Designing a minibinder against acyl carrier protein

The target is acyl carrier protein: MTDDVLLNKTDDALEKNVLERVKSMVSKQLTADPSQVVLNARFIEDLGADSLDTVELVMAFEEEFSLDISEEAANKIMTVGDAVKFITHELQNKK

The starting binder is: SEEEKEKAIEEVREILEEKGIDEEIIEELVEAMKEIKGRNYRYILAIKYFLLENLNLKGLEKLLEKMEKRLPKDIYERMKKVLYKIVEEQ

A model of the two together, with the target as the first chain:
């Protein structure tokens, strides 16, 4: 077994953990049915978030994952999947 | 970041100037926004979106409810007072 195979499994586990935490936070913040909080769901168009909700979601993500999310990065987070990928990537780069 | 905070404050100022809000009222809001610390500076972005998208009493009450929970009371009360003046002028 190569280290690349082990890293891929670890990356999948991290991403799944991030997804479950993001789904919980989004469902609570937006009072959305968990079944609607899928990767391609758009916060505004699909889950009913307004602009204030998006500001608070970003703050919640920062607090939950101990991250700093620039305004530029936050503007690119439009779907649940966008958030999961961004957060997972940032956590992989943390020491 | 402090840089992102300053940019957000200037964006709000520009929006208010474009809407014809009295400069004295604009400066009152800007001074209060400068006192916001840490991650809460993102409520300056919330104010921006309110001014652009929901500038009415109902939109203000929603914004204030969220800010009250997160901002120090003195900053919140100053912003509340000024934001009501802005809604009344529009």
């Amino acid at each position: 077994m190569t280290d690349d195979v082990l890293l891929n499994k670890t990356d999948d586990a991290l991403e799944k953990n991030v997804l479950e935490r993001v789904k919980s936070m989004v469902s609570k913040q937006l009072t959305a049915d968990p079944s609607q909080v899928v990767l391609n769901a758009r916060f505004i168009e699909d889950l009913g978030a307004d602009s204030l909700d998006t500001v608070e979601l970003v703050m919640a993500f920062e607090e939950e994952f101990s991250l700093d999310i620039s305004e530029e990065a936050a503007n690119k987070i439009m779907t649940v999947g966008d958030a999961v990928k961004f957060i997972t990537h940032e956590l992989q780069n943390k020491k | 970041s402090e840089e992102e905070k300053e940019k957000a404050i200037e964006e709000v100022r520009e929006i208010l100037e474009e809407k014809g809000i009295d400069e004295e009222i604009i400066e009152e809001l800007v001074e209060a926004m400068k006192e916001i610390k840490g991650r809460n500076y993102r409520y300056i972005l919330a104010i921006k979106y309110f001014l652009l998208e929901n500038l009415n009493l109902k939109g203000l009450e929603k914004l204030l409810e969220k800010m009250e929970k997160r901002l120090p009371k003195d900053i919140y009360e100053r912003m509340k007072k000024v934001l009501y003046k802005i809604v009344e002028e529009q």

Every structure here, and every verdict on whether a swap helps, harms or preserves binding, is computed rather than measured.

Step 1. Problem: With the starting binder as the reference, should I expect its E14K swap to leave binding intact, or change it? Solution: Leave it intact, by prediction. Position 14, in the binder's first helix, makes no lasting target contact with either charge. Binder E4 loses its packing against target S70 at no evident cost. The swap is not kept.

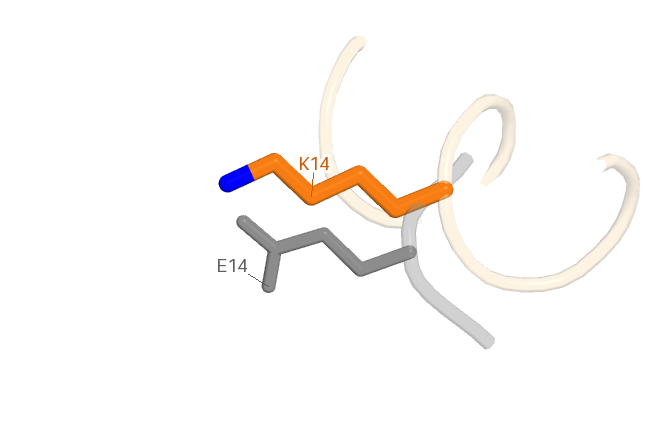
Binder swap E14K, with the old side chain gray and the new one orange; target residues, blue in these close-ups, are too distant to appear. The close-ups each come from a single predicted structure, whose polar contacts are dashed; the text follows the consensus of the predictions, so the two can differ.

Step 2. Problem: Is the R42H variant expected to keep, gain or lose binding? Solution: It is likely to lose binding. In binder helix 3, R42 rests against target V58 and M59, forms a salt bridge with E62 and hydrogen-bonds to the I69 backbone. The shorter histidine manages only M59 packing and a hydrogen bond to E62. Binder E4 also loses its bond to the target's E71 backbone, and binder K66 its bridge to target E56. The reference stands.

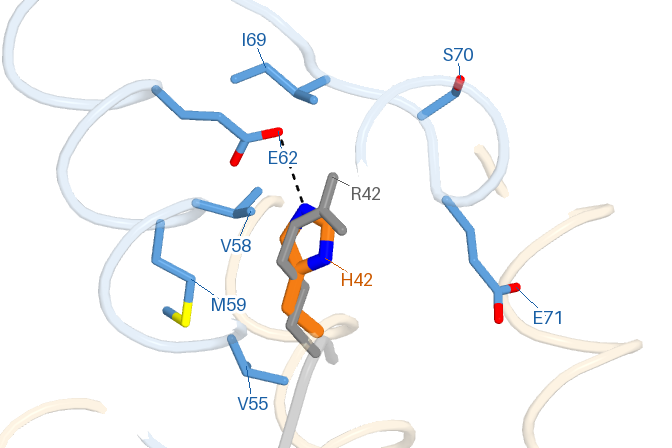
R42H beside target V58, M59, E62 and I69.

Step 3. Problem: Would R42Y hurt how this binder sticks to the target? Solution: Yes, it is predicted to hurt badly. Tyrosine keeps the contacts with target V58, M59 and the I69 backbone, and adds V55, but gives up the salt bridge to E62. Extra nonpolar packing apparently cannot replace a polar partner for that carboxylate, and R42 stays.

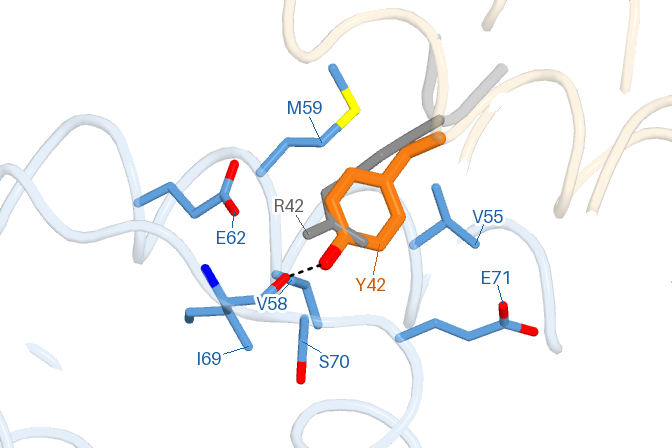
R42Y with target V55, V58, M59, E62 and I69.

Step 4. Problem: Is R42K likely to strengthen binding? Solution: Yes, likely. Lysine preserves arginine's contacts, including the salt bridge to target E62, and also packs against that glutamate. Binder Y49 gains a hydrogen bond to target E71. The slimmer side chain may fit more comfortably while supplying the same charge. R42K becomes the reference.

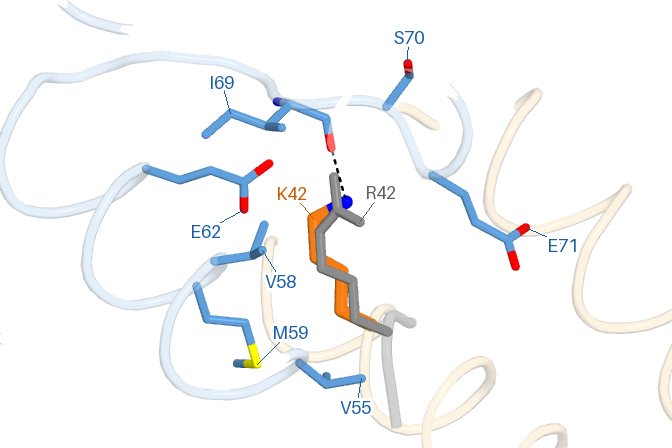
R42K near target V58, M59, E62, I69 and E71.

Step 5. Problem: Should I expect E4T to leave binding intact, or change it? Solution: Expect a large change for the worse. From binder helix 1, E4 touches target S70 and hydrogen-bonds to the E71 backbone. Threonine holds neither contact, probably because it is too short. The reference keeps E4.

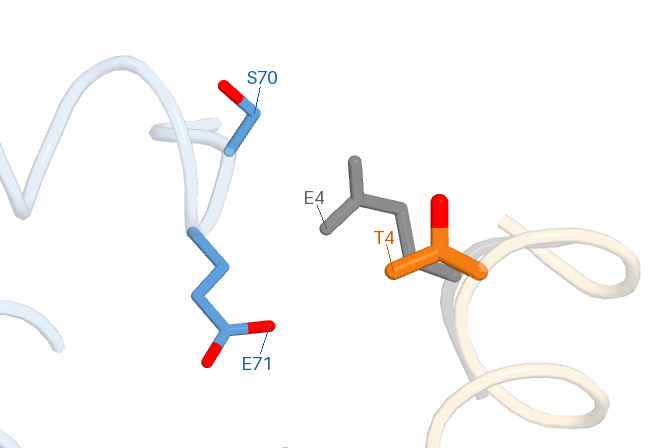
E4T next to target S70 and E71.

Step 6. Problem: Is the Y41W variant expected to keep, gain or lose binding? Solution: It is likely to keep it. Although position 41 adjoins K42 in binder helix 3, neither ring makes a sustained target contact, which may explain why the extra bulk is tolerated. The reference is unchanged.

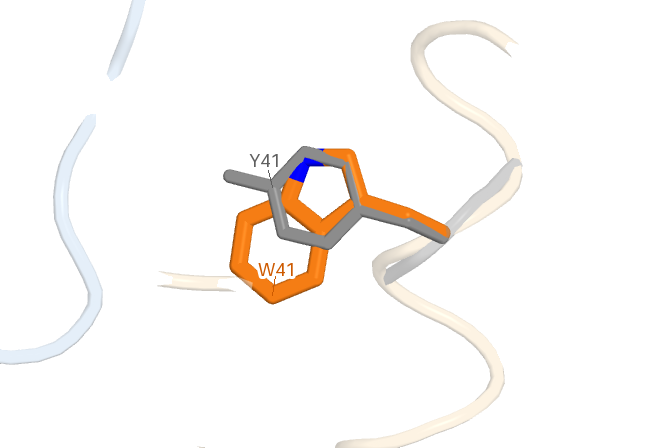
Y41W, with no target residue near enough to draw.

Step 7. Problem: Would R39H+K42V+K48H+K66R hurt how this binder sticks? Solution: Yes, it is predicted to hurt severely. In the reference, these binder positions all form salt bridges: R39 with target E62 and D68, K42 with E62, K48 with E71, and K66 with E56. The variant cannot be placed reliably, so its contacts are unknown. Removing positive charge opposite an acidic surface is a plausible cause, but no swap can be singled out. None is kept.

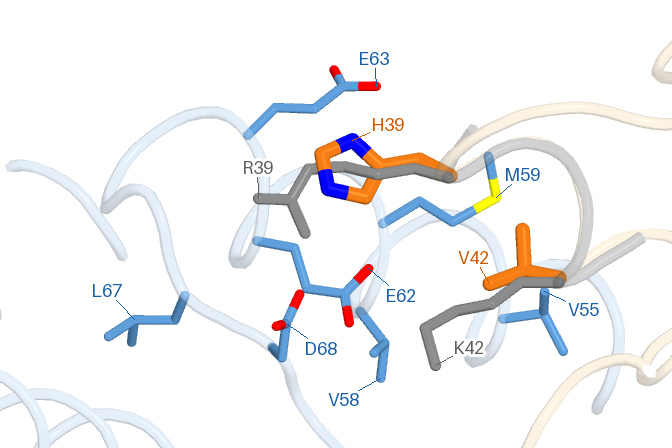
R39H and K42V, overlaid on the reference pose, near target M59, E62, L67 and D68.

Step 8. Problem: Is R39L+L45F+K62R+L63V likely to strengthen binding? Solution: No, it probably weakens it greatly. In binder helix 3, L39 lies against target M59, E62 and E63 but forfeits arginine's salt bridges and its bond to the L67 backbone, while F45 still touches target E71. In helix 4, R62 adds a bridge to target D53 and V63 settles against L52. Binder K42 loses packing with target V58 and E62. The losses around binder positions 39 and 42 may outweigh the gains, though the swaps are not separated. The reference stands.

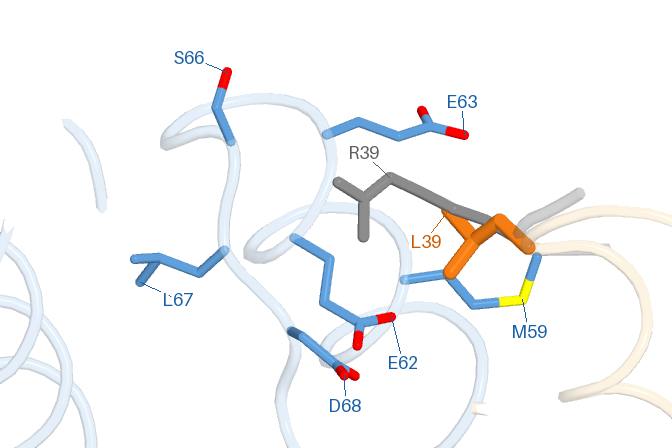
R39L among target M59, E62, E63, L67 and D68.

Step 9. Problem: Should I expect R39H+K42Y+E53T+K62T to leave binding intact, or change it? Solution: Change it, much for the worse, according to the prediction. Besides replacing the binder's salt-bridging R39 and K42, this removes its E53, which hydrogen-bonds to target S51, and its K62, which pairs with target D50. No trustworthy arrangement emerges, so lost charge pairing is only a likely explanation. The set is dropped.

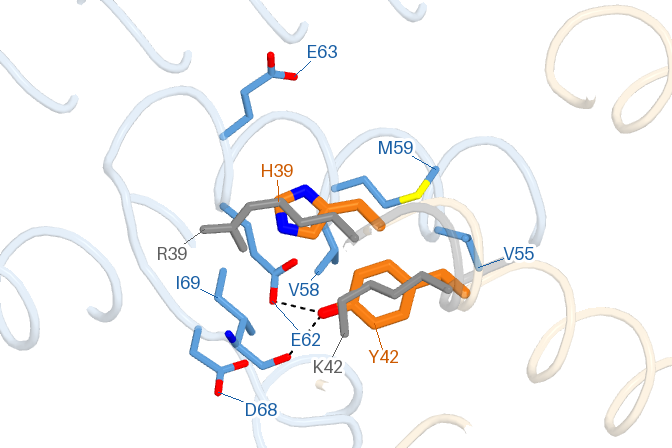
K42Y and R39H with target V58, M59, E62, D68 and I69.

Step 10. Problem: Is Y43L+A46E+Y49Q+L63M expected to keep, gain or lose binding? Solution: It is likely to lose a great deal. In the reference, binder Y43 contacts target E56 and M59, and binder Y49 contacts S51, V55 and E71, each combining packing with a hydrogen bond. Binder A46 grazes target L52 and V55, and binder L63 grazes L52. The variant's placement is uncertain, but removing the rings while putting a charge beside nonpolar residues could well be costly. The reference stays.

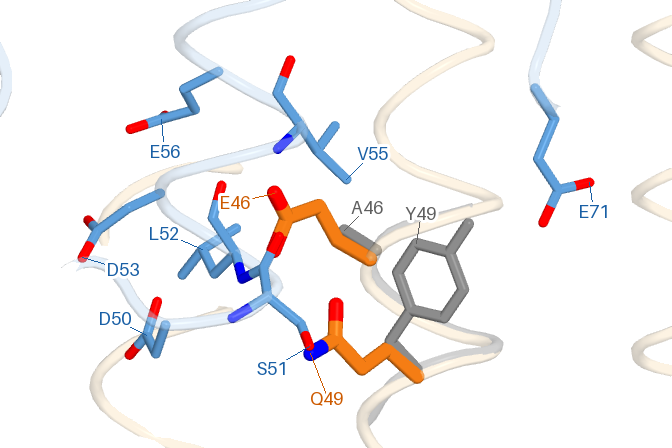
Y49Q and A46E, superimposed on the reference pose, near target S51, L52, V55 and E71.

Step 11. Problem: Would K42M hurt how this binder sticks? Solution: Yes, the predicted loss is large. Methionine has roughly lysine's shape without its charged tip. It retains only the packing against target M59, losing V58, E62 and the I69 backbone, and binder Y49 no longer bonds to target E71. As in step 3, position 42 seems to need a polar link to target E62. K42 stays.

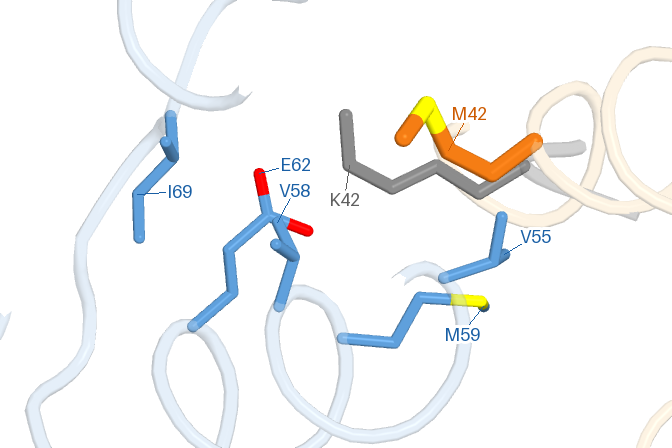
K42M beside target V58, M59, E62 and I69.

Step 12. Problem: Is E4V likely to strengthen binding? Solution: No, it probably weakens it sharply. Like threonine, valine is short and branched, and it loses the contacts with target S70 and the E71 backbone. Together these swaps suggest that glutamate's reach or its carboxylate matters here. The binder keeps E4.

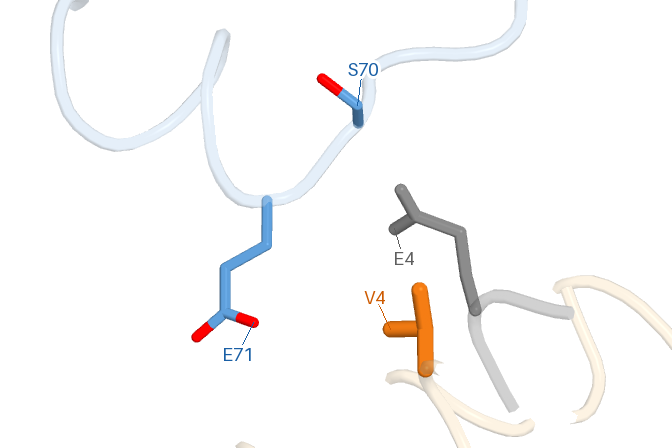
E4V alongside target S70 and E71.

Step 13. Problem: Should I expect L63Y to leave binding intact, or change it? Solution: Expect it to become much worse. In binder helix 4, leucine and tyrosine alike only brush target L52. Binder Y49 loses its hydrogen bond to target E71, but the contacts do not readily explain so large a drop. L63 is retained.

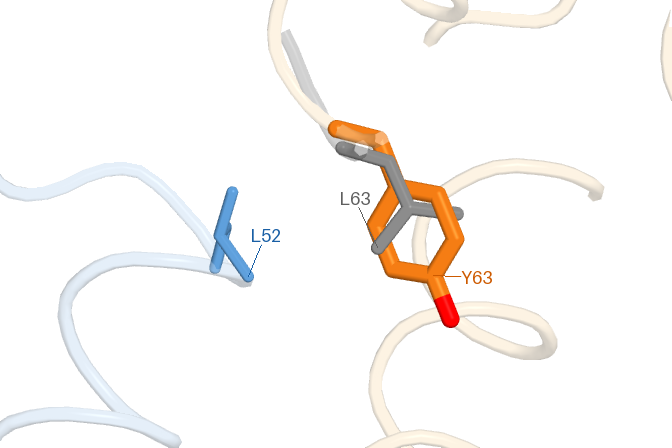
L63Y near target L52.

Step 14. Problem: Is E11Y+N40Y+K42Y+Y43W expected to keep, gain or lose binding? Solution: A heavy loss is likely. E11Y removes a negative charge near target E71, and N40Y ends a faint contact with target M59. Binder Y42 packs broadly but cannot form the salt bridge to target E62, while W43 keeps target M59 and loses E56. The missing polar links are plausible causes, although their shares are unknown. Nothing is carried forward.

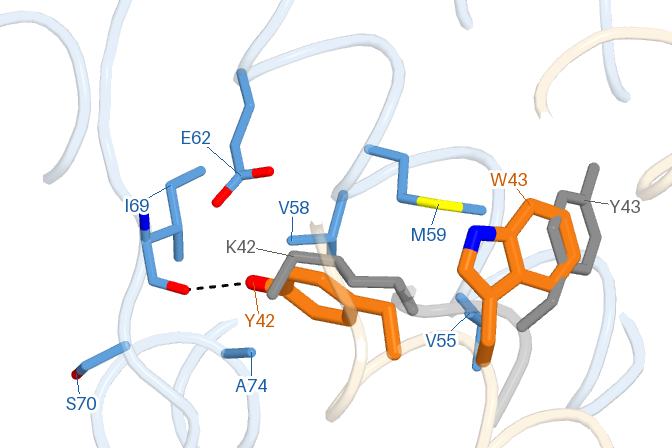
K42Y and Y43W with target V55, V58, M59, E62 and I69.

Step 15. Problem: Would N40T hurt how this binder sticks? Solution: Yes, it is predicted to hurt a lot. N40, in binder helix 3, only skims target M59, and threonine makes no stable contact. However, binder R39 and K66 lose their bridges to target E62 and E56, and binder Y49 its bond to E71, while binder R70 gains a bridge to E56. A branched residue may disturb how the helix sits. N40 stays.

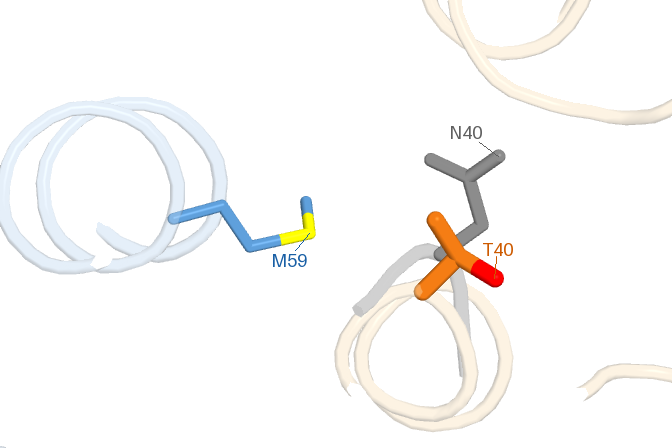
N40T beside target M59.

Step 16. Problem: Is E6R+Y41W+K42H+N54G likely to strengthen binding? Solution: Yes, likely. Binder positions 6 (helix 1), 41 (helix 3) and 54 (a loop) have no persistent target contact before or after. H42 packs against target M59 and E62 and trades the E62 salt bridge for a hydrogen bond, losing V58 and I69. Binder L63 now packs against target L52. The contacts leave the gain largely unexplained: alone, histidine was predicted to be worse than arginine, and Y41W neutral. The whole set becomes the reference, with no single swap credited.

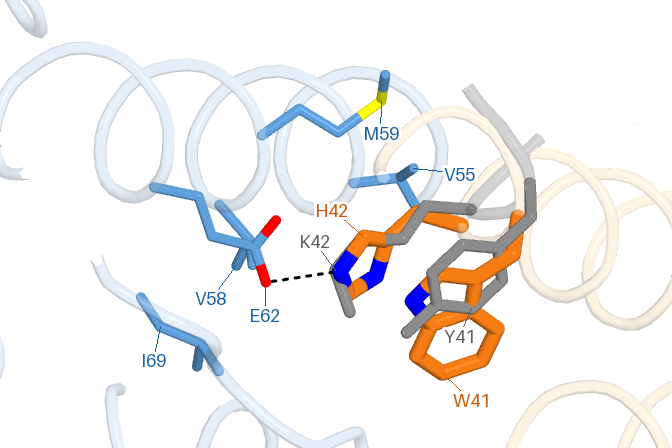
K42H and Y41W with target V58, M59, E62 and I69.

Step 17. Problem: Should I expect E11M+E53K+K66R+R70E to leave binding intact, or change it? Solution: The prediction is a steep change for the worse. In the reference, binder E11 lies near target E71, E53 bonds to target S51, and K66 and R70 pair with target E56 and E63. The variant has no dependable bound structure. R70E could turn attraction into repulsion, but the other swaps may contribute too. The reference holds.

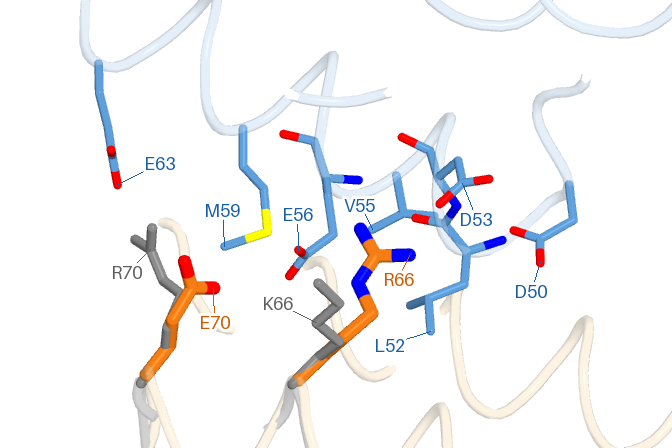
K66R and R70E, laid over the reference pose, near target L52, E56, M59 and E63.

Step 18. Problem: Is the K66Y variant expected to keep, gain or lose binding? Solution: It is likely to lose binding. In binder helix 4, tyrosine preserves packing with target L52 and E56, adds D53, and hydrogen-bonds to Q29 and D53, but sacrifices lysine's bridge to E56. Binder R70 picks up a bridge to that glutamate, and binder H42 a bond to the target's I69 backbone. Even so, a positive charge at position 66 appears to be worth more, and K66 stays.

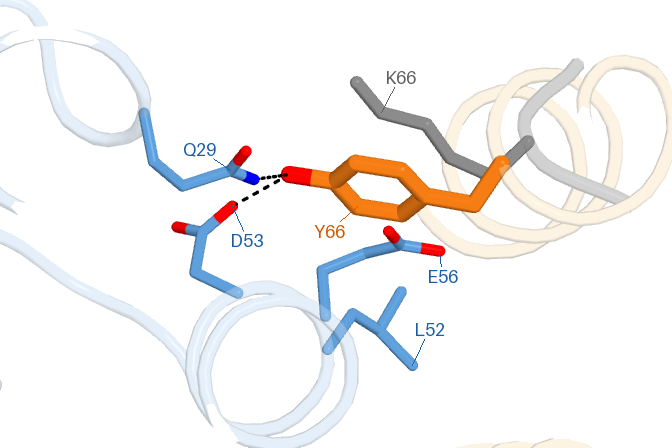
K66Y among target Q29, L52, D53 and E56.

The best design comes from step 16 and differs from the start by E6R+Y41W+R42H+N54G. It is predicted to bind far better than the starting binder, and its interface is modelled with confidence.

Its sequence is: SEEEKRKAIEEVREILEEKGIDEEIIEELVEAMKEIKGRNWHYILAIKYFLLEGLNLKGLEKLLEKMEKRLPKDIYERMKKVLYKIVEEQ

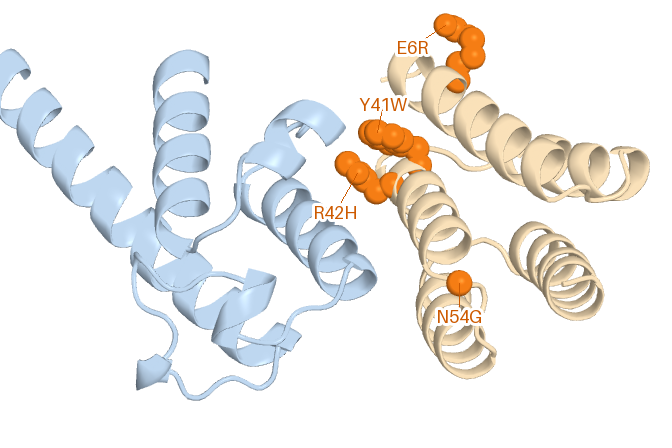
The final complex, with the target pale blue, the binder pale orange and the side chains changed from the start as orange spheres.

The predictions favor a binder that meets this target's acidic residues with positive charge while covering its nonpolar L52, V55 and M59. Binder helices 3 and 4 carry most of the interface. Long basic side chains suit position 39 (facing target E62 and D68), 48 (E71), 62 (D50 and D53), 66 (E56) and 70 (E63), though only 66 was changed alone. Binder Y43 and Y49 combine ring packing with hydrogen bonds, A46 and L63 fit against target V55 and L52, and binder E53 bonds to target S51.

Binder position 42 appears to need a side chain that can donate a hydrogen bond or offer a positive charge to target E62. Lysine does best among single swaps, and histidine is favored only alongside E6R+Y41W+N54G. The predictions also favor keeping the binder's E4, N40 and L63, modest as their contacts look. They argue against short branched residues at 4 and 40, tyrosine at 63, removing several basic residues at once, and trading a polar link to a target carboxylate for more packing.